# Swapping side chains in a nanobody against a DUF433 protein

The target, a DUF433 domain-containing protein from Uabimicrobium amorphum: MLATEYPHLTTKNGAIIIENTRFKVIDIVECYLAYGWSPDEIHRQYPFLTKSQICSAMAYYHDNEQKIHEQILADTEEIERRRKNSKQITRTELLARMKK

The starting nanobody (VHH): QVQLVESGGGSVQAGGSLRLSCAASGSTFSLRGMGWFRQAPGKEREGVAALDLLTDRTYYADSVKGRFTVSLDNAKNTVYLQMNSLKPEDTALYYCAAWLRVYPGKIDFSDADYWGQGTQVTVSA

Modelled complex:
Amino acid sequence: MLATEYPHLTTKNGAIIIENTRFKVIDIVECYLAYGWSPDEIHRQYPFLTKSQICSAMAYYHDNEQKIHEQILADTEEIERRRKNSKQITRTELLARMKK
Amino acid sequence: QVQLVESGGGSVQAGGSLRLSCAASGSTFSLRGMGWFRQAPGKEREGVAALDLLTDRTYYADSVKGRFTVSLDNAKNTVYLQMNSLKPEDTALYYCAAWLRVYPGKIDFSDADYWGQGTQVTVSA
């Protein structure tokens, strides 16, 4: 029977991160939701991450979508509150992407 | 919550150098970028330099490229701005800034999420 743990992932400061990096799972997911980037494109943008690390983060995300979506939306609300001139993707746009 | 505290401002003659520091405290694990803006009297605030905290990529305004260097000391949660070959037009109030979200190849110099109080840099002819 295969272990159900996510290879390459660990917990640090209450977040799920890619082990031995500064990347959180949520950092990878934000790129996916904002731009529709595949693991190949995410790897091209962050070449020091392996596709295995990226895919493990995406697998964790899909197993925990509601939790991750709630955190991303909360972060987006805080950004919208703090910035008046931002060109970043809005909470409404992210919600549309989350519904597919 | 994140607090940013600048230091290192002052007066210098044209051609001189200064090094600004910005210490970040609080929920700093949430930060994706840190950098510097400046505002001269009667002008709009403008981005100067920024660093993507995940990748260490740096970004500079055209007016400061080759003269200014932004860097990070991870152990101290401190970002620096080394300013060389200073000109009178570099005179401004310099603000440390931080971003909660940054995408590859893109720092949004139009605004930021957290701001320091500012430190004055004055360059005399």

Residues are numbered sequentially along each chain, not by an antibody scheme. The structures here are computed rather than measured, so every effect on binding is a prediction.

The site is largely helical. On the target, Asp27 and Glu30 supply negative charge, Cys31, Ala34, Tyr35, Trp37 and Tyr46 offer mostly nonpolar surface, and Arg82 and Arg83 supply positive charge. The binder's CDR3 spans much of this area, while CDR1 and CDR2 lie around target Arg22, Phe23 and Lys24. Every swap is in the binder and is made on the best design so far.

## Asp111Asn

Might the Asp111Asn variant be expected to bind more poorly? No, it should bind better, and the swap is kept.

In CDR3, Asp111 rests against target Arg83 and hydrogen-bonds to the backbone of Lys84 and Asn85. Asparagine bonds to the Arg83 backbone instead, perhaps helped by its amide's ability to donate hydrogen bonds. The pose also shifts, giving CDR1 new contacts with target Arg22, so the benefit may not be local.

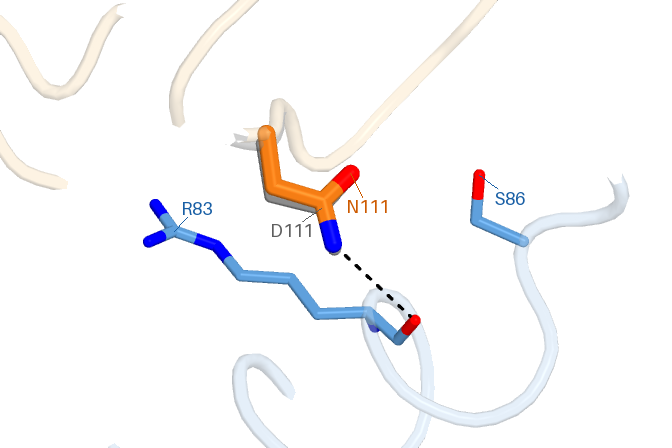
Asp111Asn near target Arg83 and Ser86, with the old binder laid onto the new pose, the old side chain gray, the new one orange and target residues blue. Only one of the repeated predictions is pictured each time, with dashes for its possible hydrogen bonds; the discussion ignores those that don't recur across predictions.

## Tyr114Glu

Does Tyr114Glu tend to improve or spoil predicted binding? It tends to spoil it, and tyrosine stays.

Tyr114 in CDR3 both lies against target Arg82 and hydrogen-bonds to it. Glutamate replaces these contacts with a salt bridge, which apparently does not make up for the ring's broad surface.

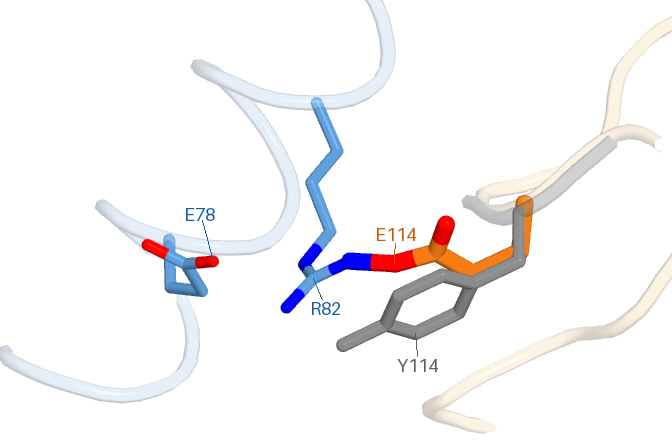
Tyr114Glu with target Glu78 and Arg82.

## Phe29Asn and Leu100Gln

Do Phe29Asn and Leu100Gln leave the target more firmly bound in the model? No, far less firmly, and both are dropped.

Phe29 in CDR1 nestles among target Lys12, Asn13, Ile17, Arg22 and Lys24, while Leu100 in CDR3 touches target Ile79. The variant yields no reliable pose. Replacing two hydrophobic contacts with polar amides is a plausible cause, though their shares are unknown.

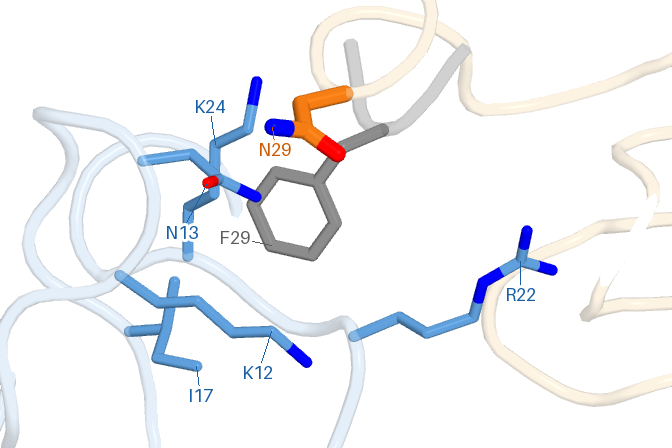
Phe29Asn with target Lys12, Asn13, Ile17, Arg22 and Lys24.

## Leu54Val and Thr55Phe

How is the Leu54Val, Thr55Phe variant predicted to bind compared with the best design so far? Much more weakly, so neither swap is kept.

In CDR2, Leu54 meets target Arg22, Phe23 and Asp27, and Thr55 meets Tyr46 and Phe48. The model cannot place this variant with confidence. Valine may be too short, phenylalanine too bulky, or both.

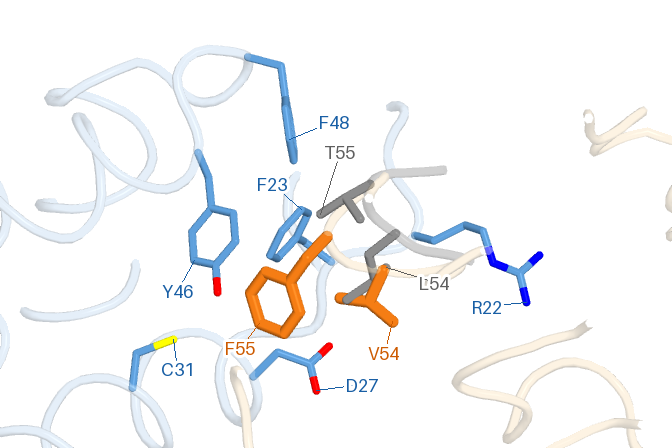
Leu54Val and Thr55Phe with target Arg22, Phe23, Asp27, Cys31, Tyr46 and Phe48.

## Phe29Tyr and Leu100Val

Might Phe29Tyr with Leu100Val be expected to bind more poorly? Yes, far more poorly, and both are set aside.

Val100 still reaches target Ile79, but Tyr29 retains only Asn13 from phenylalanine's cluster of target neighbours. The added hydroxyl may fit badly there, although valine could also contribute.

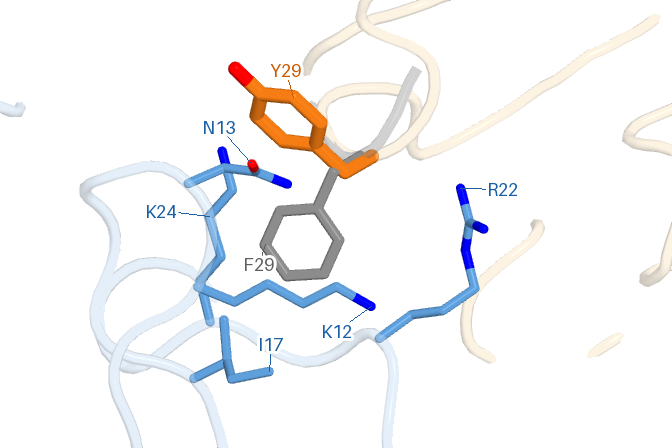
Phe29Tyr with target Lys12, Asn13, Ile17, Arg22 and Lys24.

## Phe29Tyr and Arg32Lys

Would Phe29Tyr with Arg32Lys improve or spoil modelled binding? The pair spoils it badly and is dropped.

Lys32 in CDR1 preserves arginine's salt bridge to target Asp27. Tyr29 again loses ground, touching only target Asn13 and Lys24. Tyrosine is the common suspect in these two variants, but it is not tested alone.

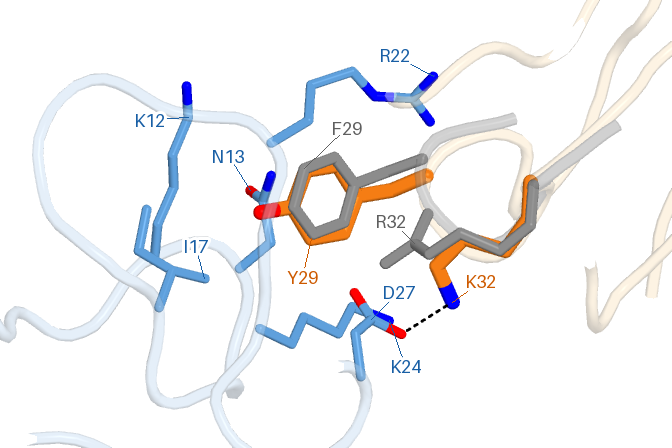
Phe29Tyr and Arg32Lys with target Lys12, Asn13, Ile17, Arg22, Lys24 and Asp27.

## Thr55Asp and Tyr103Phe

Is the target predicted to be held more firmly with Thr55Asp and Tyr103Phe? Yes, more firmly, and both swaps carry forward.

Asp55 keeps threonine's contacts with target Tyr46 and Phe48. In CDR3, Phe103 keeps tyrosine's contacts with target Glu30, Ala34 and Tyr35 and adds Cys31. Shedding the hydroxyl may let the ring settle into this mostly nonpolar patch, though either swap could supply the gain.

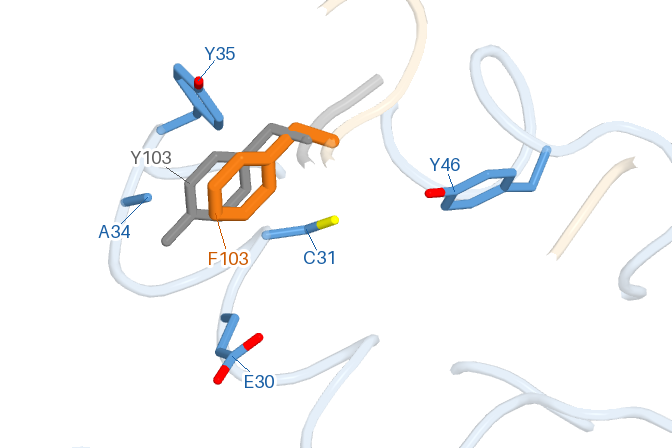
Tyr103Phe with target Glu30, Cys31, Ala34, Tyr35 and Tyr46.

## Pro104Asp

How does the Pro104Asp variant compare in computed binding? It binds far more weakly, so proline stays.

Pro104 in CDR3 sits against target Trp37, Gln45 and Tyr46. Aspartate loses these and merely grazes target Tyr35 as the pose shifts. Proline probably provides both a nonpolar surface for the aromatic rings and a constraint on the loop's shape.

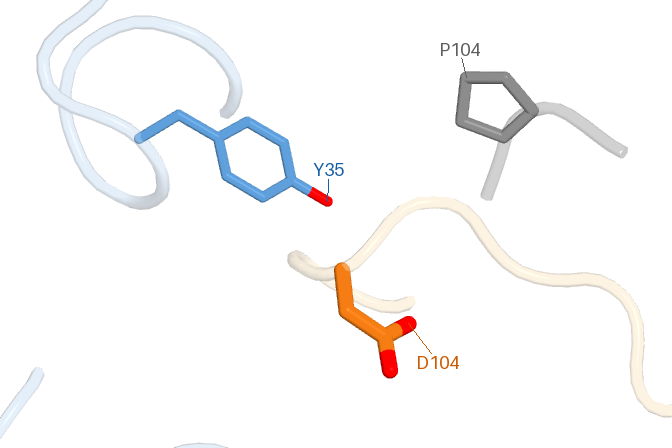
Pro104Asp near target Tyr35, with the old binder laid onto the new pose.

## Phe103Ile

Should we expect poorer binding from Phe103Ile? Yes, much poorer, and the swap is dropped.

Isoleucine holds on to target Tyr35 but loses Glu30, Cys31 and Ala34. Hydrophobicity alone seems insufficient: the patch appears to need the reach and flat face that phenylalanine and tyrosine share.

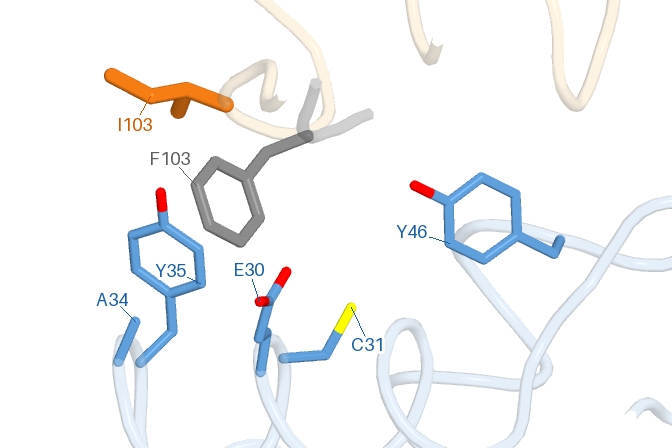
Phe103Ile with target Glu30, Cys31, Ala34, Tyr35 and Tyr46.

## Asp52Asn and Trp99Tyr

Do Asp52Asn and Trp99Tyr tend to improve or spoil predicted binding? They tend to improve it, and both are kept.

Asp52 in CDR2 has no lasting target contact, and asparagine only brushes target Tyr46. Position 99 in CDR3 skims target Arg83 with either ring. These contacts explain little, but binder Arg101 gains a hydrogen bond to the target's Ile72 backbone and contact with Thr76, suggesting an indirect effect.

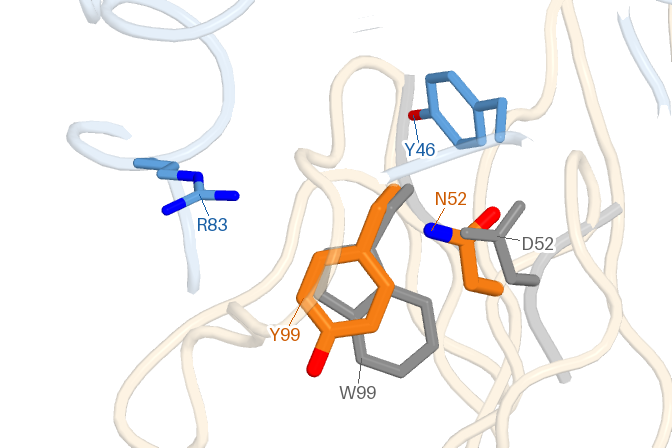
Trp99Tyr and Asp52Asn with target Tyr46 and Arg83.

## Arg101Leu

Does Arg101Leu give a firmer modelled hold on the target? No, a far looser one, so arginine stays.

Arg101 in CDR3 forms a salt bridge with target Glu30, hydrogen-bonds to Thr76 and the Ile72 backbone, and lies along Ile79. Leucine only rests on Glu30, and the pose moves. This site seems to need a long, positively charged hydrogen-bond donor.

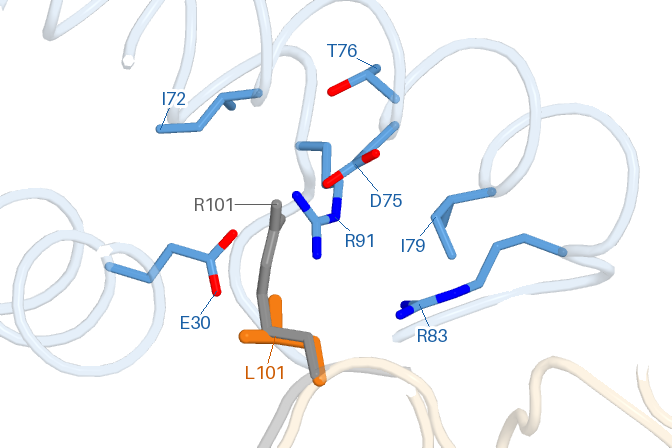
Arg101Leu with target Glu30, Ile72, Asp75, Thr76, Ile79, Arg83 and Arg91.

## Leu100Ser and Arg101Leu

How is the Leu100Ser, Arg101Leu variant expected to bind? Far more weakly than the best design so far, and it is discarded.

The pose shifts, Ser100 hardly reaches target Ile79, and Leu101 has only a glancing contact with target Glu30. Since Arg101Leu is very costly alone, serine's own effect is unclear.

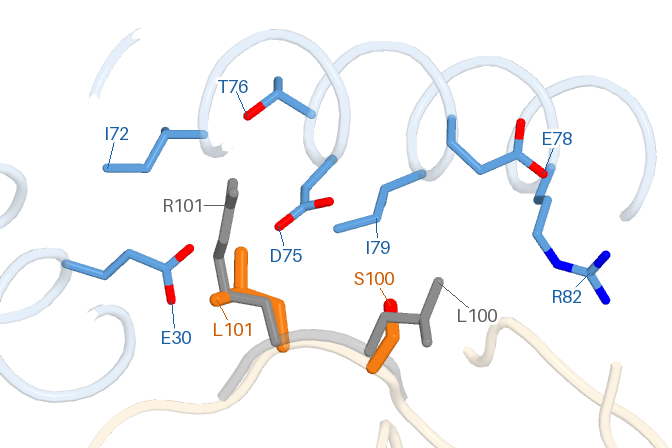
Arg101Leu and Leu100Ser with target Glu30, Ile72, Asp75, Thr76, Glu78, Ile79 and Arg82.

## Phe103Ile and Asp108Val

Might Phe103Ile with Asp108Val be expected to weaken binding? Yes, greatly, and neither is kept.

Ile103 again touches only target Tyr35, and Val108 in CDR3 gives up aspartate's salt bridge to target Arg83. Phe103Ile could account for the result alone, leaving the value of that bridge unsettled.

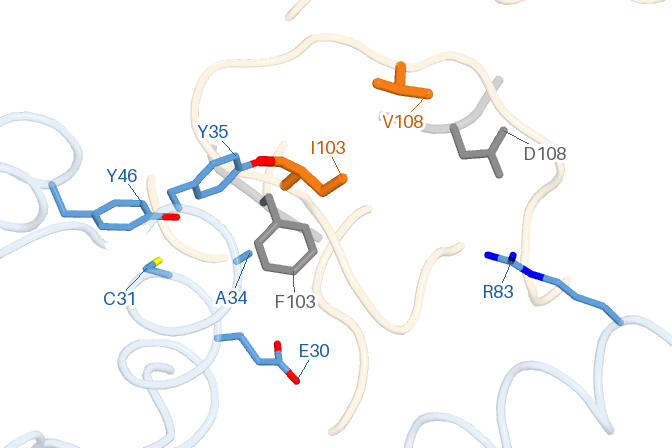
Phe103Ile and Asp108Val with target Glu30, Cys31, Ala34, Tyr35, Tyr46 and Arg83.

## Pro104Thr

Is Pro104Thr predicted to improve or spoil binding? It spoils it severely and is dropped.

Threonine keeps target Trp37 but loses Gln45 and Tyr46. The pose shifts, and binder Phe29 slips off target Lys12 and Ile17. Because a neutral residue also fares badly here, losing proline's ring probably matters beyond any effect of aspartate's charge.

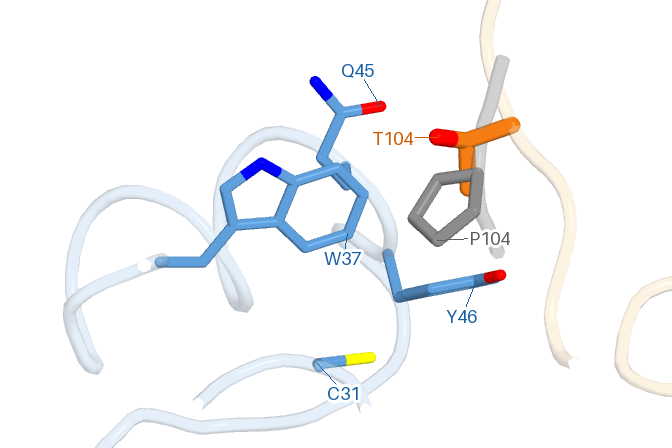
Pro104Thr with target Cys31, Trp37, Gln45 and Tyr46.

## Leu54Val and Arg101Lys

Do Leu54Val and Arg101Lys make the computed grip firmer? No, much less firm, and both are dropped.

Val54 retains target Phe23 but loses Arg22 and Asp27. Lys101 keeps the salt bridge to target Glu30 and the bond to Thr76, but misses the Ile72 backbone. Either valine's shorter reach or the loss of arginine's forked tip could be responsible.

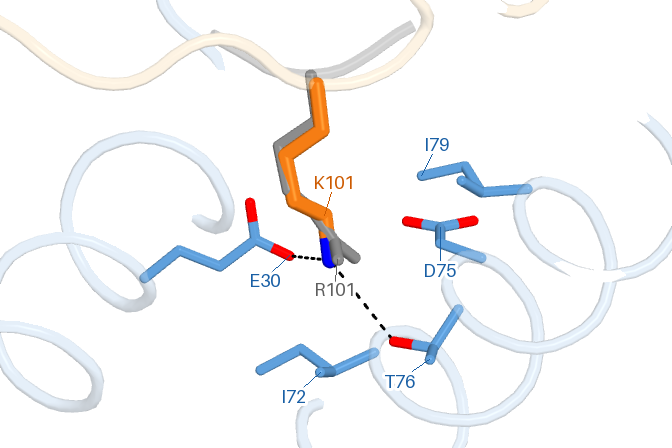
Arg101Lys with target Glu30, Ile72, Asp75, Thr76 and Ile79.

## Arg101Lys and Ala112Val

How does predicted binding compare with Arg101Lys and Ala112Val? It is far weaker, so neither carries forward.

Lys101 still pairs with target Glu30 but bonds to neither Ile72 nor Thr76. Position 112 in CDR3 only grazes target Arg83 before and after. Both lysine variants suggest that charge alone cannot replace arginine, though each includes a second swap.

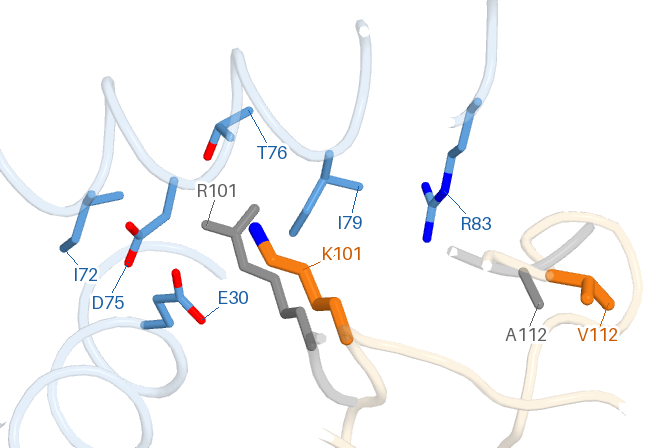
Arg101Lys and Ala112Val with target Glu30, Ile72, Asp75, Thr76, Ile79 and Arg83.

## Arg32Ser and Arg57Asn

Would Arg32Ser with Arg57Asn be expected to bind more poorly? Yes, poorer binding is expected, and both arginines stay.

Ser32 removes a positive charge near target Arg22 and Lys24, but also the salt bridge to Asp27. Asn57 in CDR2 loses arginine's hydrogen bond to the target's Gln45 backbone. The lost bonds may outweigh any relief from repulsion.

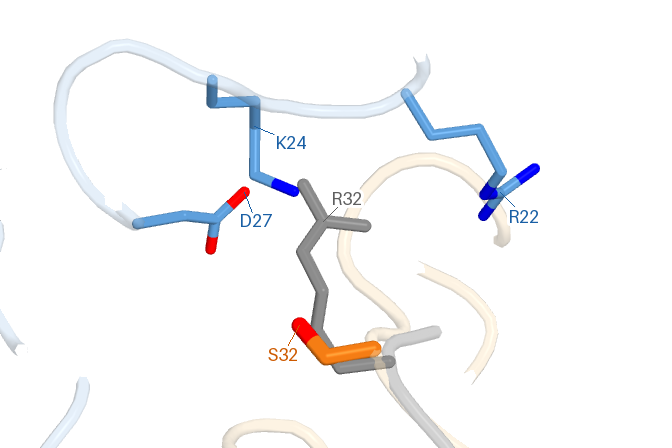
Arg32Ser with target Arg22, Lys24 and Asp27.

## Leu31Thr and Arg32Ile

Do Leu31Thr and Arg32Ile improve or spoil modelled binding? They spoil it and are set aside.

In CDR1, Thr31 loses the backbone hydrogen bond that Leu31 makes to target Arg22, perhaps because the loop rearranges. Ile32 scarcely meets target Lys24 and Asp27. Losing the Asp27 salt bridge again is a plausible contributor.

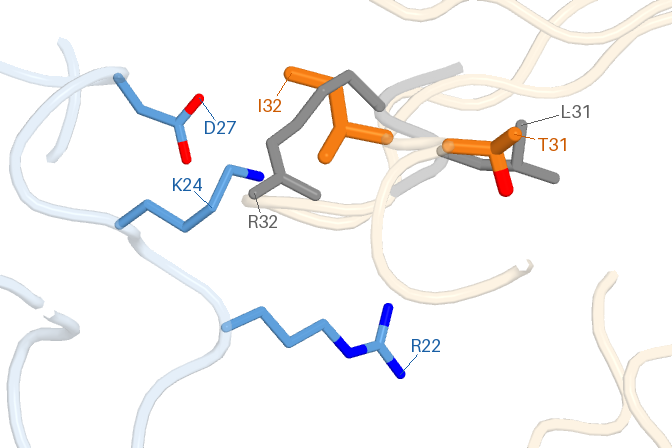
Arg32Ile and Leu31Thr with target Arg22, Lys24 and Asp27.

## Arg57His and Ala112Gln

Is the target predicted to be bound more firmly with Arg57His and Ala112Gln? No, far less firmly, and both are dropped.

The shorter His57 loses the bond to the target's Gln45 backbone, while Gln112, like alanine, only skims target Arg83. Binder Phe29 also loses target Lys12 and Arg22. The contacts at the swapped positions do not readily explain so large a decline.

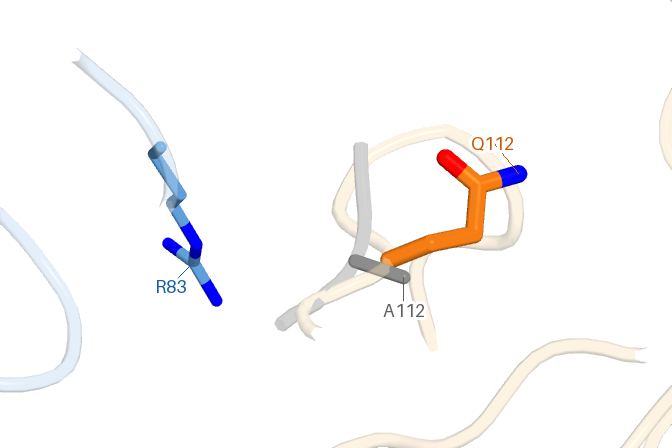
Ala112Gln with target Arg83.

## The resulting design

The best design overall carries Asp52Asn, Thr55Asp, Trp99Tyr, Tyr103Phe and Asp111Asn. It is predicted to bind far better than the start, with a confidently modelled interface. Its framework also contributes, with Gln39, Pro41 and Leu93 lying against the target helix that bears Leu94, Leu95, Arg97 and Met98.

Its sequence is: QVQLVESGGGSVQAGGSLRLSCAASGSTFSLRGMGWFRQAPGKEREGVAALNLLDDRTYYADSVKGRFTVSLDNAKNTVYLQMNSLKPEDTALYYCAAYLRVFPGKIDFSNADYWGQGTQVTVSA

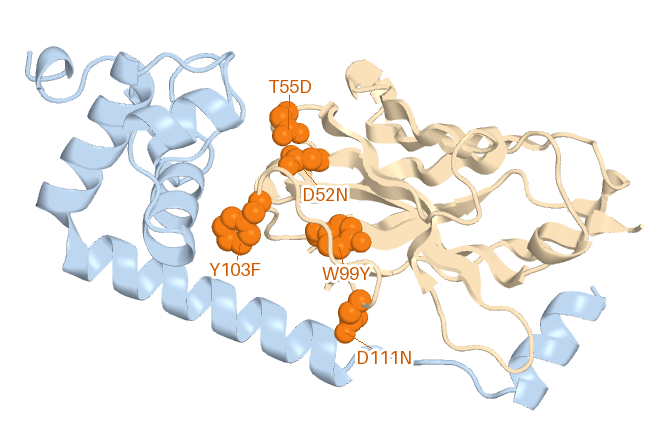
The whole final complex, with the target pale blue, the binder pale orange and side chains that differ from the start as orange spheres.

## What this target wants

The predictions most clearly favor three CDR3 residues: arginine at 101 for target Glu30, Thr76 and the Ile72 backbone, an aromatic ring at 103 for Cys31, Ala34 and Tyr35, and proline at 104 for Trp37, Gln45 and Tyr46. Beside target Arg82 and Arg83, they prefer the binder's Tyr114 to glutamate and Asn111 to aspartate, so opposite charge is no guarantee of improvement.

With less certainty, since the evidence comes from paired swaps, they favor keeping the binder's hydrophobic Phe29, Leu54 and Leu100, along with Arg32 for target Asp27 and Arg57 for the target's Gln45 backbone. They discourage shortening these side chains, adding polarity at 29, or enlarging Ala112. Even conservative swaps deserve caution when they give up reach, ring shape or hydrogen bonds.